Biochemist: The target is the Cupin 2 conserved barrel domain protein from Cordyceps militaris: MSISIPQSLNRITDTWSPHLIARVNGQHVKLAKIDGSFVMHAHPASDELFYVVSGRLTLRFEDRADVPMRAGDVYVVPRGVRHCPVAEPAAEIMLVEAADTVNTGDAQVSARTREVNTQF

The starting nanobody, numbered sequentially along its chain, is: QVQLQESGGGLVQPGGSLTLSCAASGYTSNILITGWFRQAPGKENEGVAAILLSIGLTTYADSVKGRFTISRDNAKDTVYLRMNSLKPEDTAIYYCASDEGVVTDSSEFEYWGQGTQVTVSS

A model of the two together, with the target as the first chain:
Amino acid sequence: MSISIPQSLNRITDTWSPHLIARVNGQHVKLAKIDGSFVMHAHPASDELFYVVSGRLTLRFEDRADVPMRAGDVYVVPRGVRHCPVAEPAAEIMLVEAADTVNTGDAQVSARTREVNTQF
Amino acid sequence: QVQLQESGGGLVQPGGSLTLSCAASGYTSNILITGWFRQAPGKENEGVAAILLSIGLTTYADSVKGRFTISRDNAKDTVYLRMNSLKPEDTAIYYCASDEGVVTDSSEFEYWGQGTQVTVSS
């Protein structure tokens, strides 16, 4: 029995709301629909993998050039690196990161701060 | 730990219907996937259906597609298997199993119920 990423994404209706689809070696594999700009943040203790399923994603950085990404692209944001995901018009993404990662990282808690959806 | 309890098994005629229930208790908040497995006499355990609890995605064995439906009652930590159009070859002990990761076969699931007998008379 396998998990279909397209079918899983079709069941997600909120943006910026990560949904857990697998746990691997203490890592969470999450799906999200994203639209617009997130917040500039860093994860001090964990690296964060971004995979673009569909649409376009730009990772903006404070200390390095922005990284444009298209469907099929992977990028790993190292721990401690401040970044801001931007999807204009929108994107569907997969994230791989440590199970205790807060989506807004070191940013102040806000409406963008979301618990991981583990049960519907 | 998690305890799983199946119910709803029994004897039914070919073409009949049954609904199995799997009630979970204990520390259930980390369960990510729940599935139904079955074992007929002299056969290996086989996956029947599964539901990913985070988003409600379901999957089925080819032999049961269109006849069986897996579902979940979020308020009760209970997963159901609605079995329609039952055939003699559906006769087996049915097991509920759950896991905190995603697994592809029965040997990897951490939590198991005791099983419930389904018998479809020929």

Structural biologist: Every structure and binding outcome here is a computed prediction, with no measurement behind it.

Biochemist: The first step pairs L32F in the binder's CDR1 with L52V in CDR2. What happens?

Structural biologist: Predicted affinity decreases. Originally, L32 rests against the target's L20 and A22, and L52 against its I3 and I21. The variant cannot be placed reliably on the target, so its contacts are unknown. That hydrophobic patch may fit leucines better than a bulky ring or a shorter valine, but either mutation could be responsible.

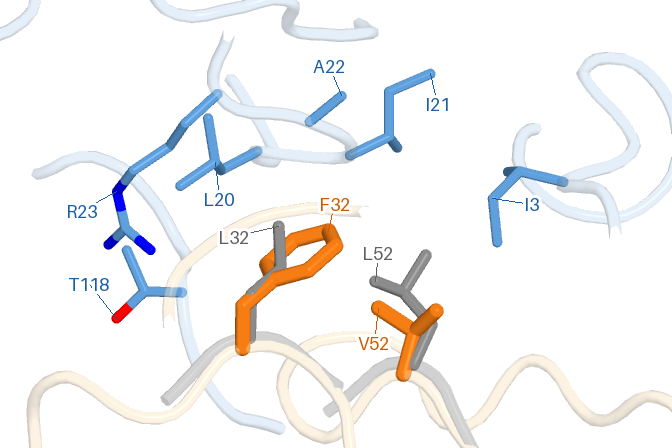
L32F and L52V laid onto the earlier design's pose, with old side chains gray, new ones orange and target residues blue, including I3, L20, I21 and A22. Only one of the repeated predictions is pictured each time, with dashes for its possible hydrogen bonds; only those that persist from model to model count as bonds in the text.

Biochemist: What about S54A, in CDR2?

Structural biologist: It is predicted to be damaging. S54 hydrogen-bonds to the backbone of target L20, and both touches T118 and shares a backbone hydrogen bond with it. Alanine yields no trustworthy binding arrangement. Since only a hydroxyl is removed, I infer that the bond to L20 helps anchor the loop.

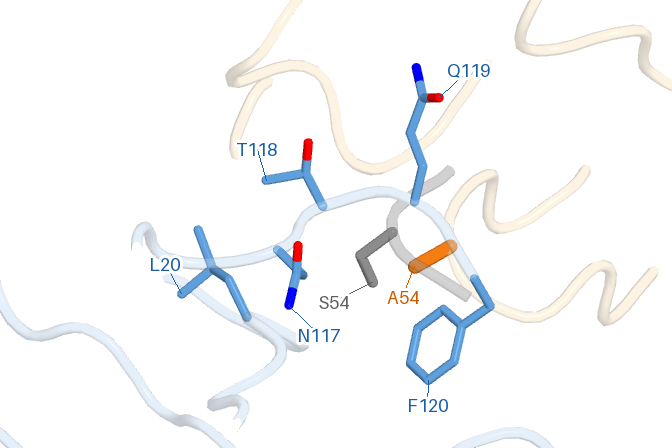
S54A with target L20, T118 and F120.

Biochemist: And A50Y, in the same loop?

Structural biologist: Computed binding is about level. Tyrosine lies against target M1 just as alanine does, and binder T104 picks up a hydrogen bond to the M1 backbone. There seems to be room for a ring but no reward for it, so the starting design stays.

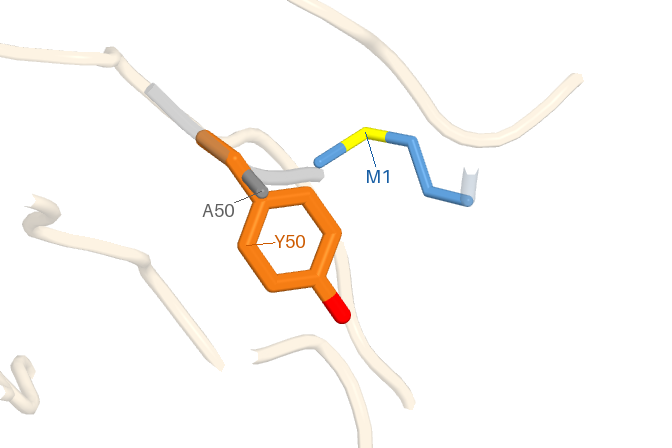
A50Y beside target M1.

Biochemist: How does L52F fare together with G101T in CDR3?

Structural biologist: The pair is inferior by the score. Beforehand, L52 contacts target I3 and I21, while G101 only grazes R23; afterward, the complex is too uncertain to read. Both a smaller and a larger replacement for L52 now accompany a predicted loss. That hints at a snug fit, though neither is tested alone.

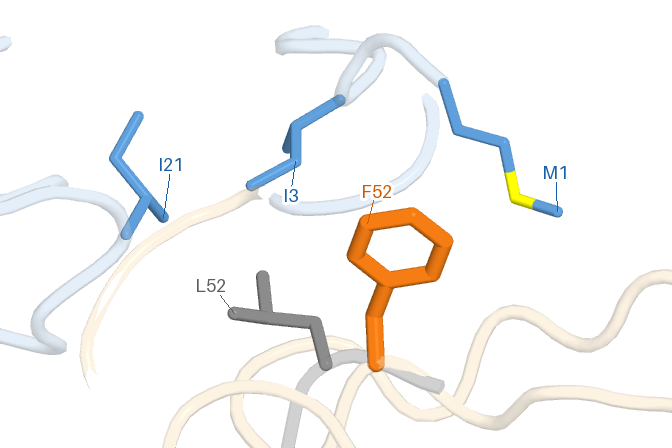
L52F with target M1, I3 and I21.

Biochemist: Staying in CDR3, what does V102M do?

Structural biologist: It is predicted to be tolerated, without benefit. Valine sits against target A22, whereas methionine merely brushes R23, and the binder's framework residue R72 stops packing against target Q119. Those contacts appear dispensable. The starting sequence is still the best design so far.

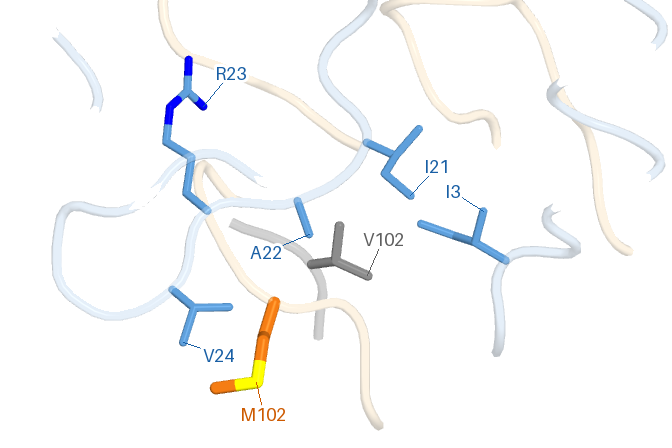
V102M near target A22 and R23.

Biochemist: Next, I55V in CDR2 with G101Q?

Structural biologist: Computed binding goes up, and both carry forward. V55 keeps isoleucine's contacts with target S8 and H19 and adds I12, but gives up a backbone hydrogen bond to R11. Q101 lies against target R23, which glycine hardly reaches. Binder S29 also gains a backbone hydrogen bond to T118, and binder L53 a contact with Q119. A closer fit at either mutated position could explain the result.

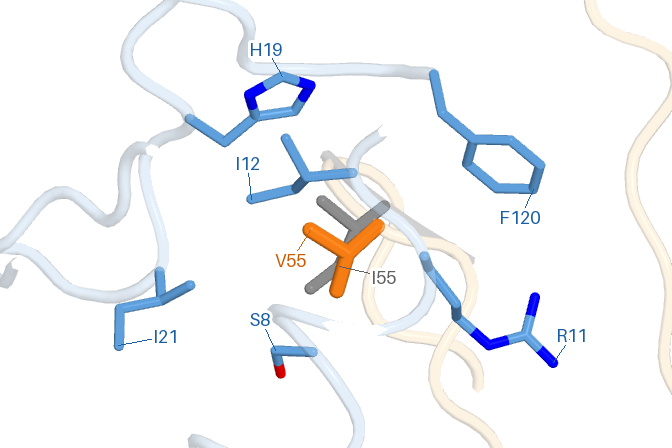
I55V among target S8, R11, I12 and H19.

Biochemist: From there, what about Q101D and V102I?

Structural biologist: Predicted affinity hardly moves, so neither is kept. The shorter aspartate makes only glancing contact with target R23, despite their opposite charges. V102 touches target I3 in this background, and isoleucine reaches both I3 and A22. The effects might cancel, or both might be small.

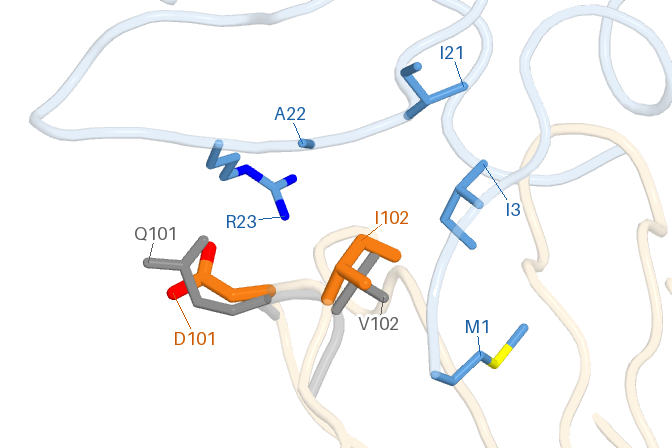
Q101D and V102I with target I3, A22 and R23.

Biochemist: What comes of N30P in CDR1 plus T104E in CDR3?

Structural biologist: A predicted gain, making this the best design so far. P30 preserves asparagine's backbone hydrogen bond to target R23 and adds packing against L20 and R23; its ring may also stiffen the loop. E104 replaces threonine's packing on target M1 with a hydrogen bond to that residue's backbone. Elsewhere, binder L32 meets I21 and L53 meets F120, while binder T28, S29 and I51 lose interactions with the target's tail, T118 to F120. The credit cannot be divided between the mutations.

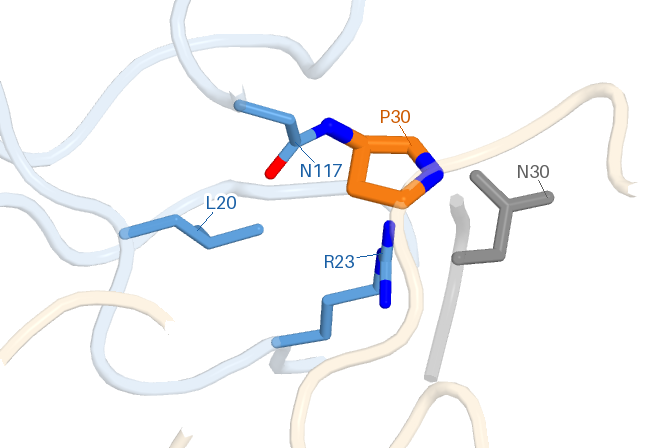
N30P with target L20, R23 and N117.

Biochemist: The next step combines I33F in CDR1 with T59W in CDR2. What is the outcome?

Structural biologist: This design is superior by the score, and both mutations stay. F33 settles against target M1, which isoleucine scarcely touches, and W59 contacts M1 as threonine does. Binder L32 loses its contact with A22. Aromatic faces pair well with methionine's flexible, sulfur-containing side chain, so one or both rings may cover it more fully.

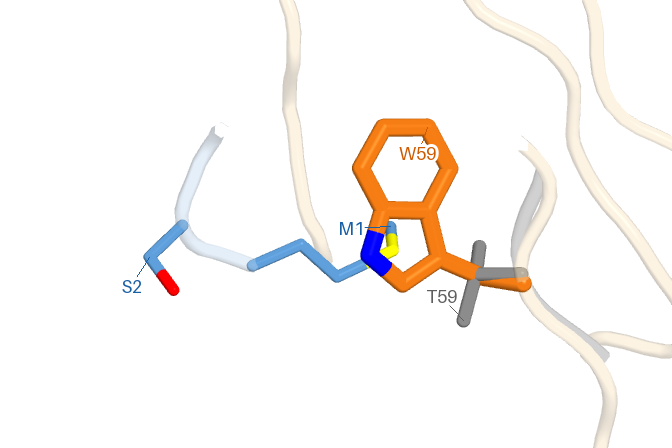
T59W beside target M1 and S2.

Biochemist: Suppose V55I and W59T restore two starting residues?

Structural biologist: Computed binding goes down sharply. I55 touches target S8, R11, H19 and I21 and recovers the backbone hydrogen bond to R11, but loses valine's contact with I12. T59 still reaches M1, with far less surface than tryptophan offers. I infer that V55, W59 or both matter, and both remain. Touching more residues need not mean fitting better.

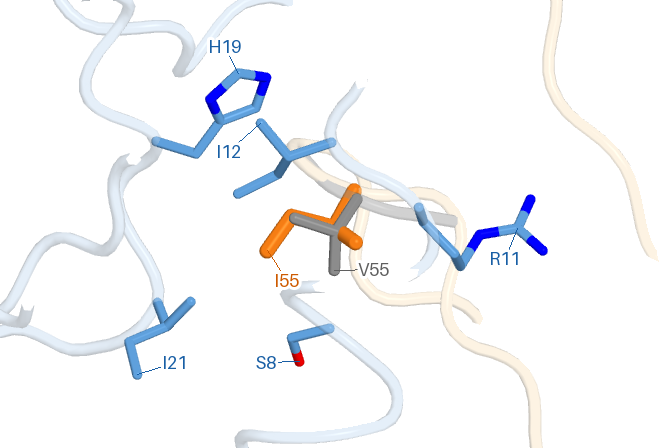
V55I among target S8, R11, I12, H19 and I21.

Biochemist: How about I31V in CDR1 with V103I in CDR3?

Structural biologist: Predicted affinity decreases, and the pair is set aside. I31 lightly touches target T118 and Q119, while valine has no persistent partner. Position 103 skims target M1 either way. Binder L32 and W59 actually gain contacts, with A22 and I3 respectively, so the contacts leave this result largely unexplained.

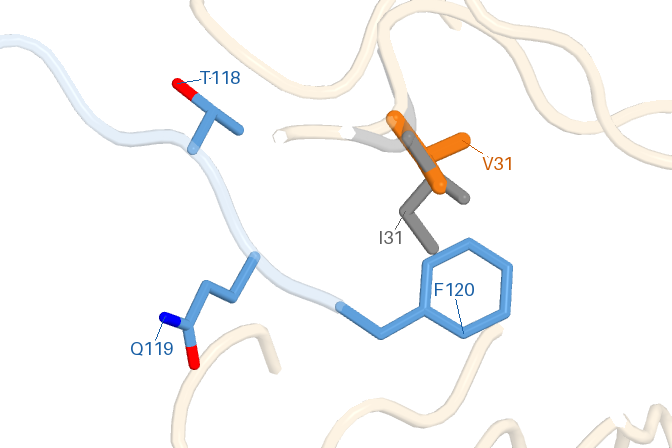
I31V near target T118, Q119 and F120.

Biochemist: And I31N with E104I?

Structural biologist: That brings a large predicted loss, so I31 and E104 stay. N31 grazes target F120 instead of T118 and Q119. I104 loses glutamate's hydrogen bond to the M1 backbone and finds no lasting contact. New interactions from binder P30 to T118, A50 to M1 and W59 to the S2 backbone do not compensate. The missing bond may matter, or I31 may support its own loop, since both of its replacements accompany predicted losses.

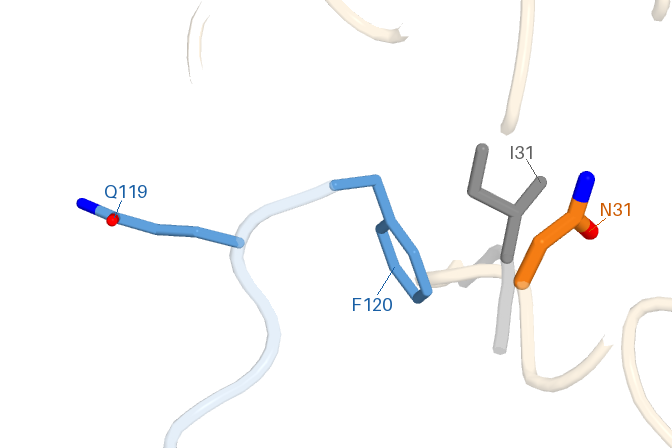
I31N near target Q119 and F120.

Biochemist: What does S54A do in the current background?

Structural biologist: It is again inferior by the score. This time the contacts are readable: alanine loses the hydrogen bond to the target's L20 backbone and touches H19 and N117 in place of T118. Binder P30 gains packing with R23, and I31 and T34 with F120, to no net benefit. The same single mutation giving a predicted loss in two backgrounds supports a role for the hydroxyl, and serine stays.

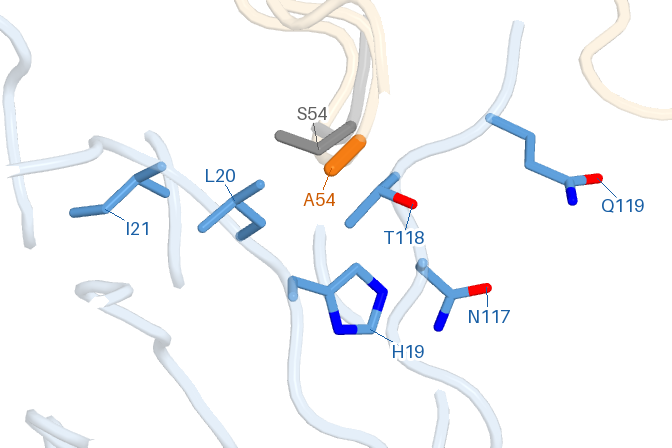
S54A with target H19, L20, N117 and T118.

Biochemist: What about T58S, in CDR2?

Structural biologist: Computed binding is essentially unchanged. Neither threonine nor serine consistently contacts the target, which probably explains why removing a methyl group matters so little. Binder I31 gains a contact with target F120, but the mutation is not carried forward.

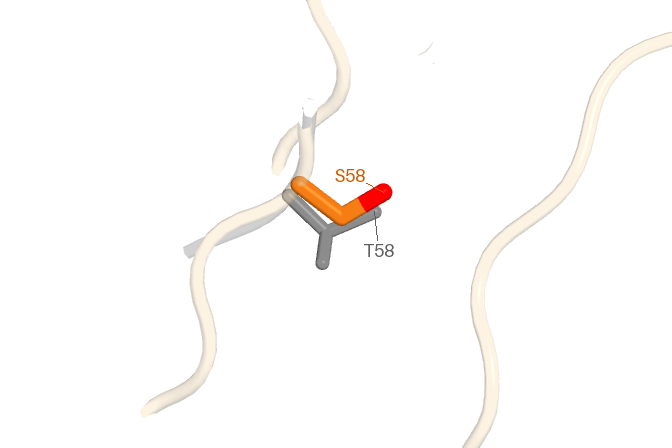
T58S, with no target residue close enough to be drawn.

Biochemist: How does P30E compare?

Structural biologist: It is predicted to be tolerated, roughly matching the best design so far, which keeps proline. Both residues hydrogen-bond to target R23 through their backbone, and glutamate forms no salt bridge there. Binder L53 trades packing against F120 for a backbone hydrogen bond, V79 loses F120, and R72 engages Q119. Proline's rigidity therefore seems unnecessary in this background.

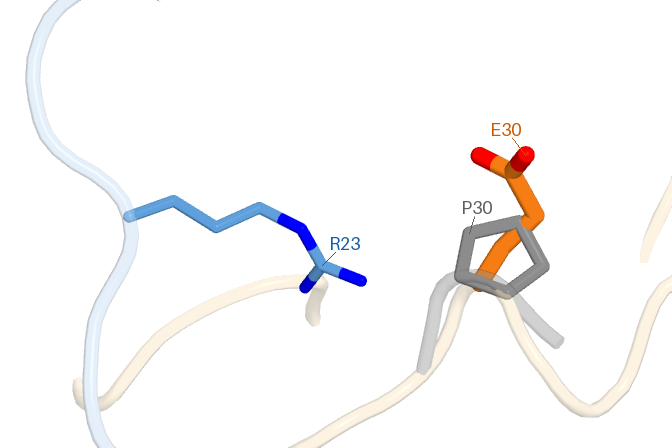
P30E beside target R23.

Biochemist: And E100G, in CDR3?

Structural biologist: Predicted affinity increases, and the mutation is kept. E100 has a backbone hydrogen bond to target R23, while glycine makes no sustained contact. The binder shifts on the target: P30 gains L20, L32 gains A22 and R23, and L53, N74 and V79 let go of F120. Glycine's flexibility, or the removal of a side chain, may let the binder settle better against the strand from L20 to R23.

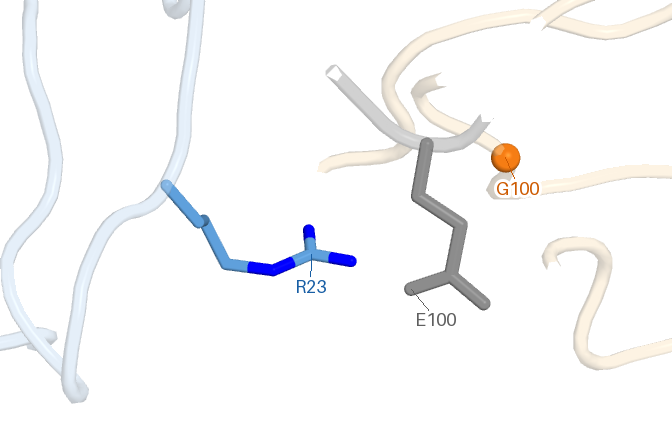
E100G near target R23.

Biochemist: Which design comes out best overall?

Structural biologist: That one, carrying N30P, I33F, I55V, T59W, E100G, G101Q and T104E. It is far superior to the start by the score, and its interface is predicted with confidence. Its sequence is: QVQLQESGGGLVQPGGSLTLSCAASGYTSPILFTGWFRQAPGKENEGVAAILLSVGLTWYADSVKGRFTISRDNAKDTVYLRMNSLKPEDTAIYYCASDGQVVEDSSEFEYWGQGTQVTVSS

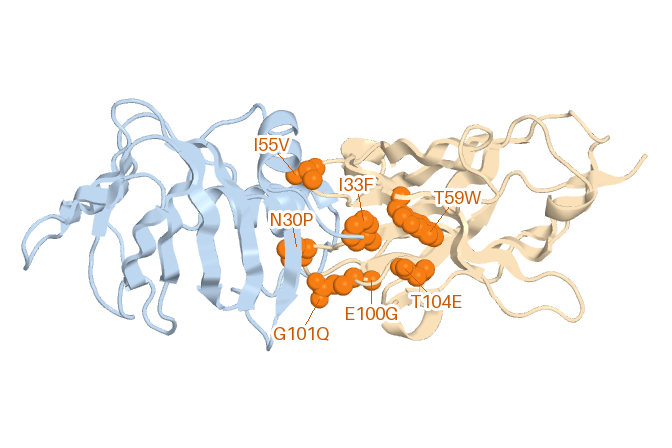
The final complex, target pale blue and binder pale orange, with side chains that differ from the start as orange spheres.

Biochemist: So what does this target want from a binder?

Structural biologist: The predictions favor hydrophobic cover for its N-terminus and the strand from H19 to R23. Binder L32 spans target L20 to R23, L52 contacts I3 and I21, and P30 touches L20 and H28. Aromatic F33 and W59 cover M1, with F33 also reaching I3. Around the target's short helix, compact V55 meets S8, I12 and nearby H19, L57 lies against Q7 and R11, and the G56 backbone hydrogen-bonds to R11.

They also favor a few well-placed polar groups. Binder S54 hydrogen-bonds to the target's L20 backbone, D99 forms a salt bridge with R23, and Q101 bonds to the R23 backbone, with glycine preferred over glutamate between them. D99, like G56 and L57, is never varied, so its importance is inferred from the structure alone.

The clearest thing to avoid is removing the hydroxyl at binder position 54. Resizing the leucines at 32 and 52, reverting 55 and 59, or replacing I31 or E104 also looks risky, though that evidence comes from paired mutations. The substitutions tried at 50, 58 and 102 offer no predicted gain, and contacts with target F120 appear expendable.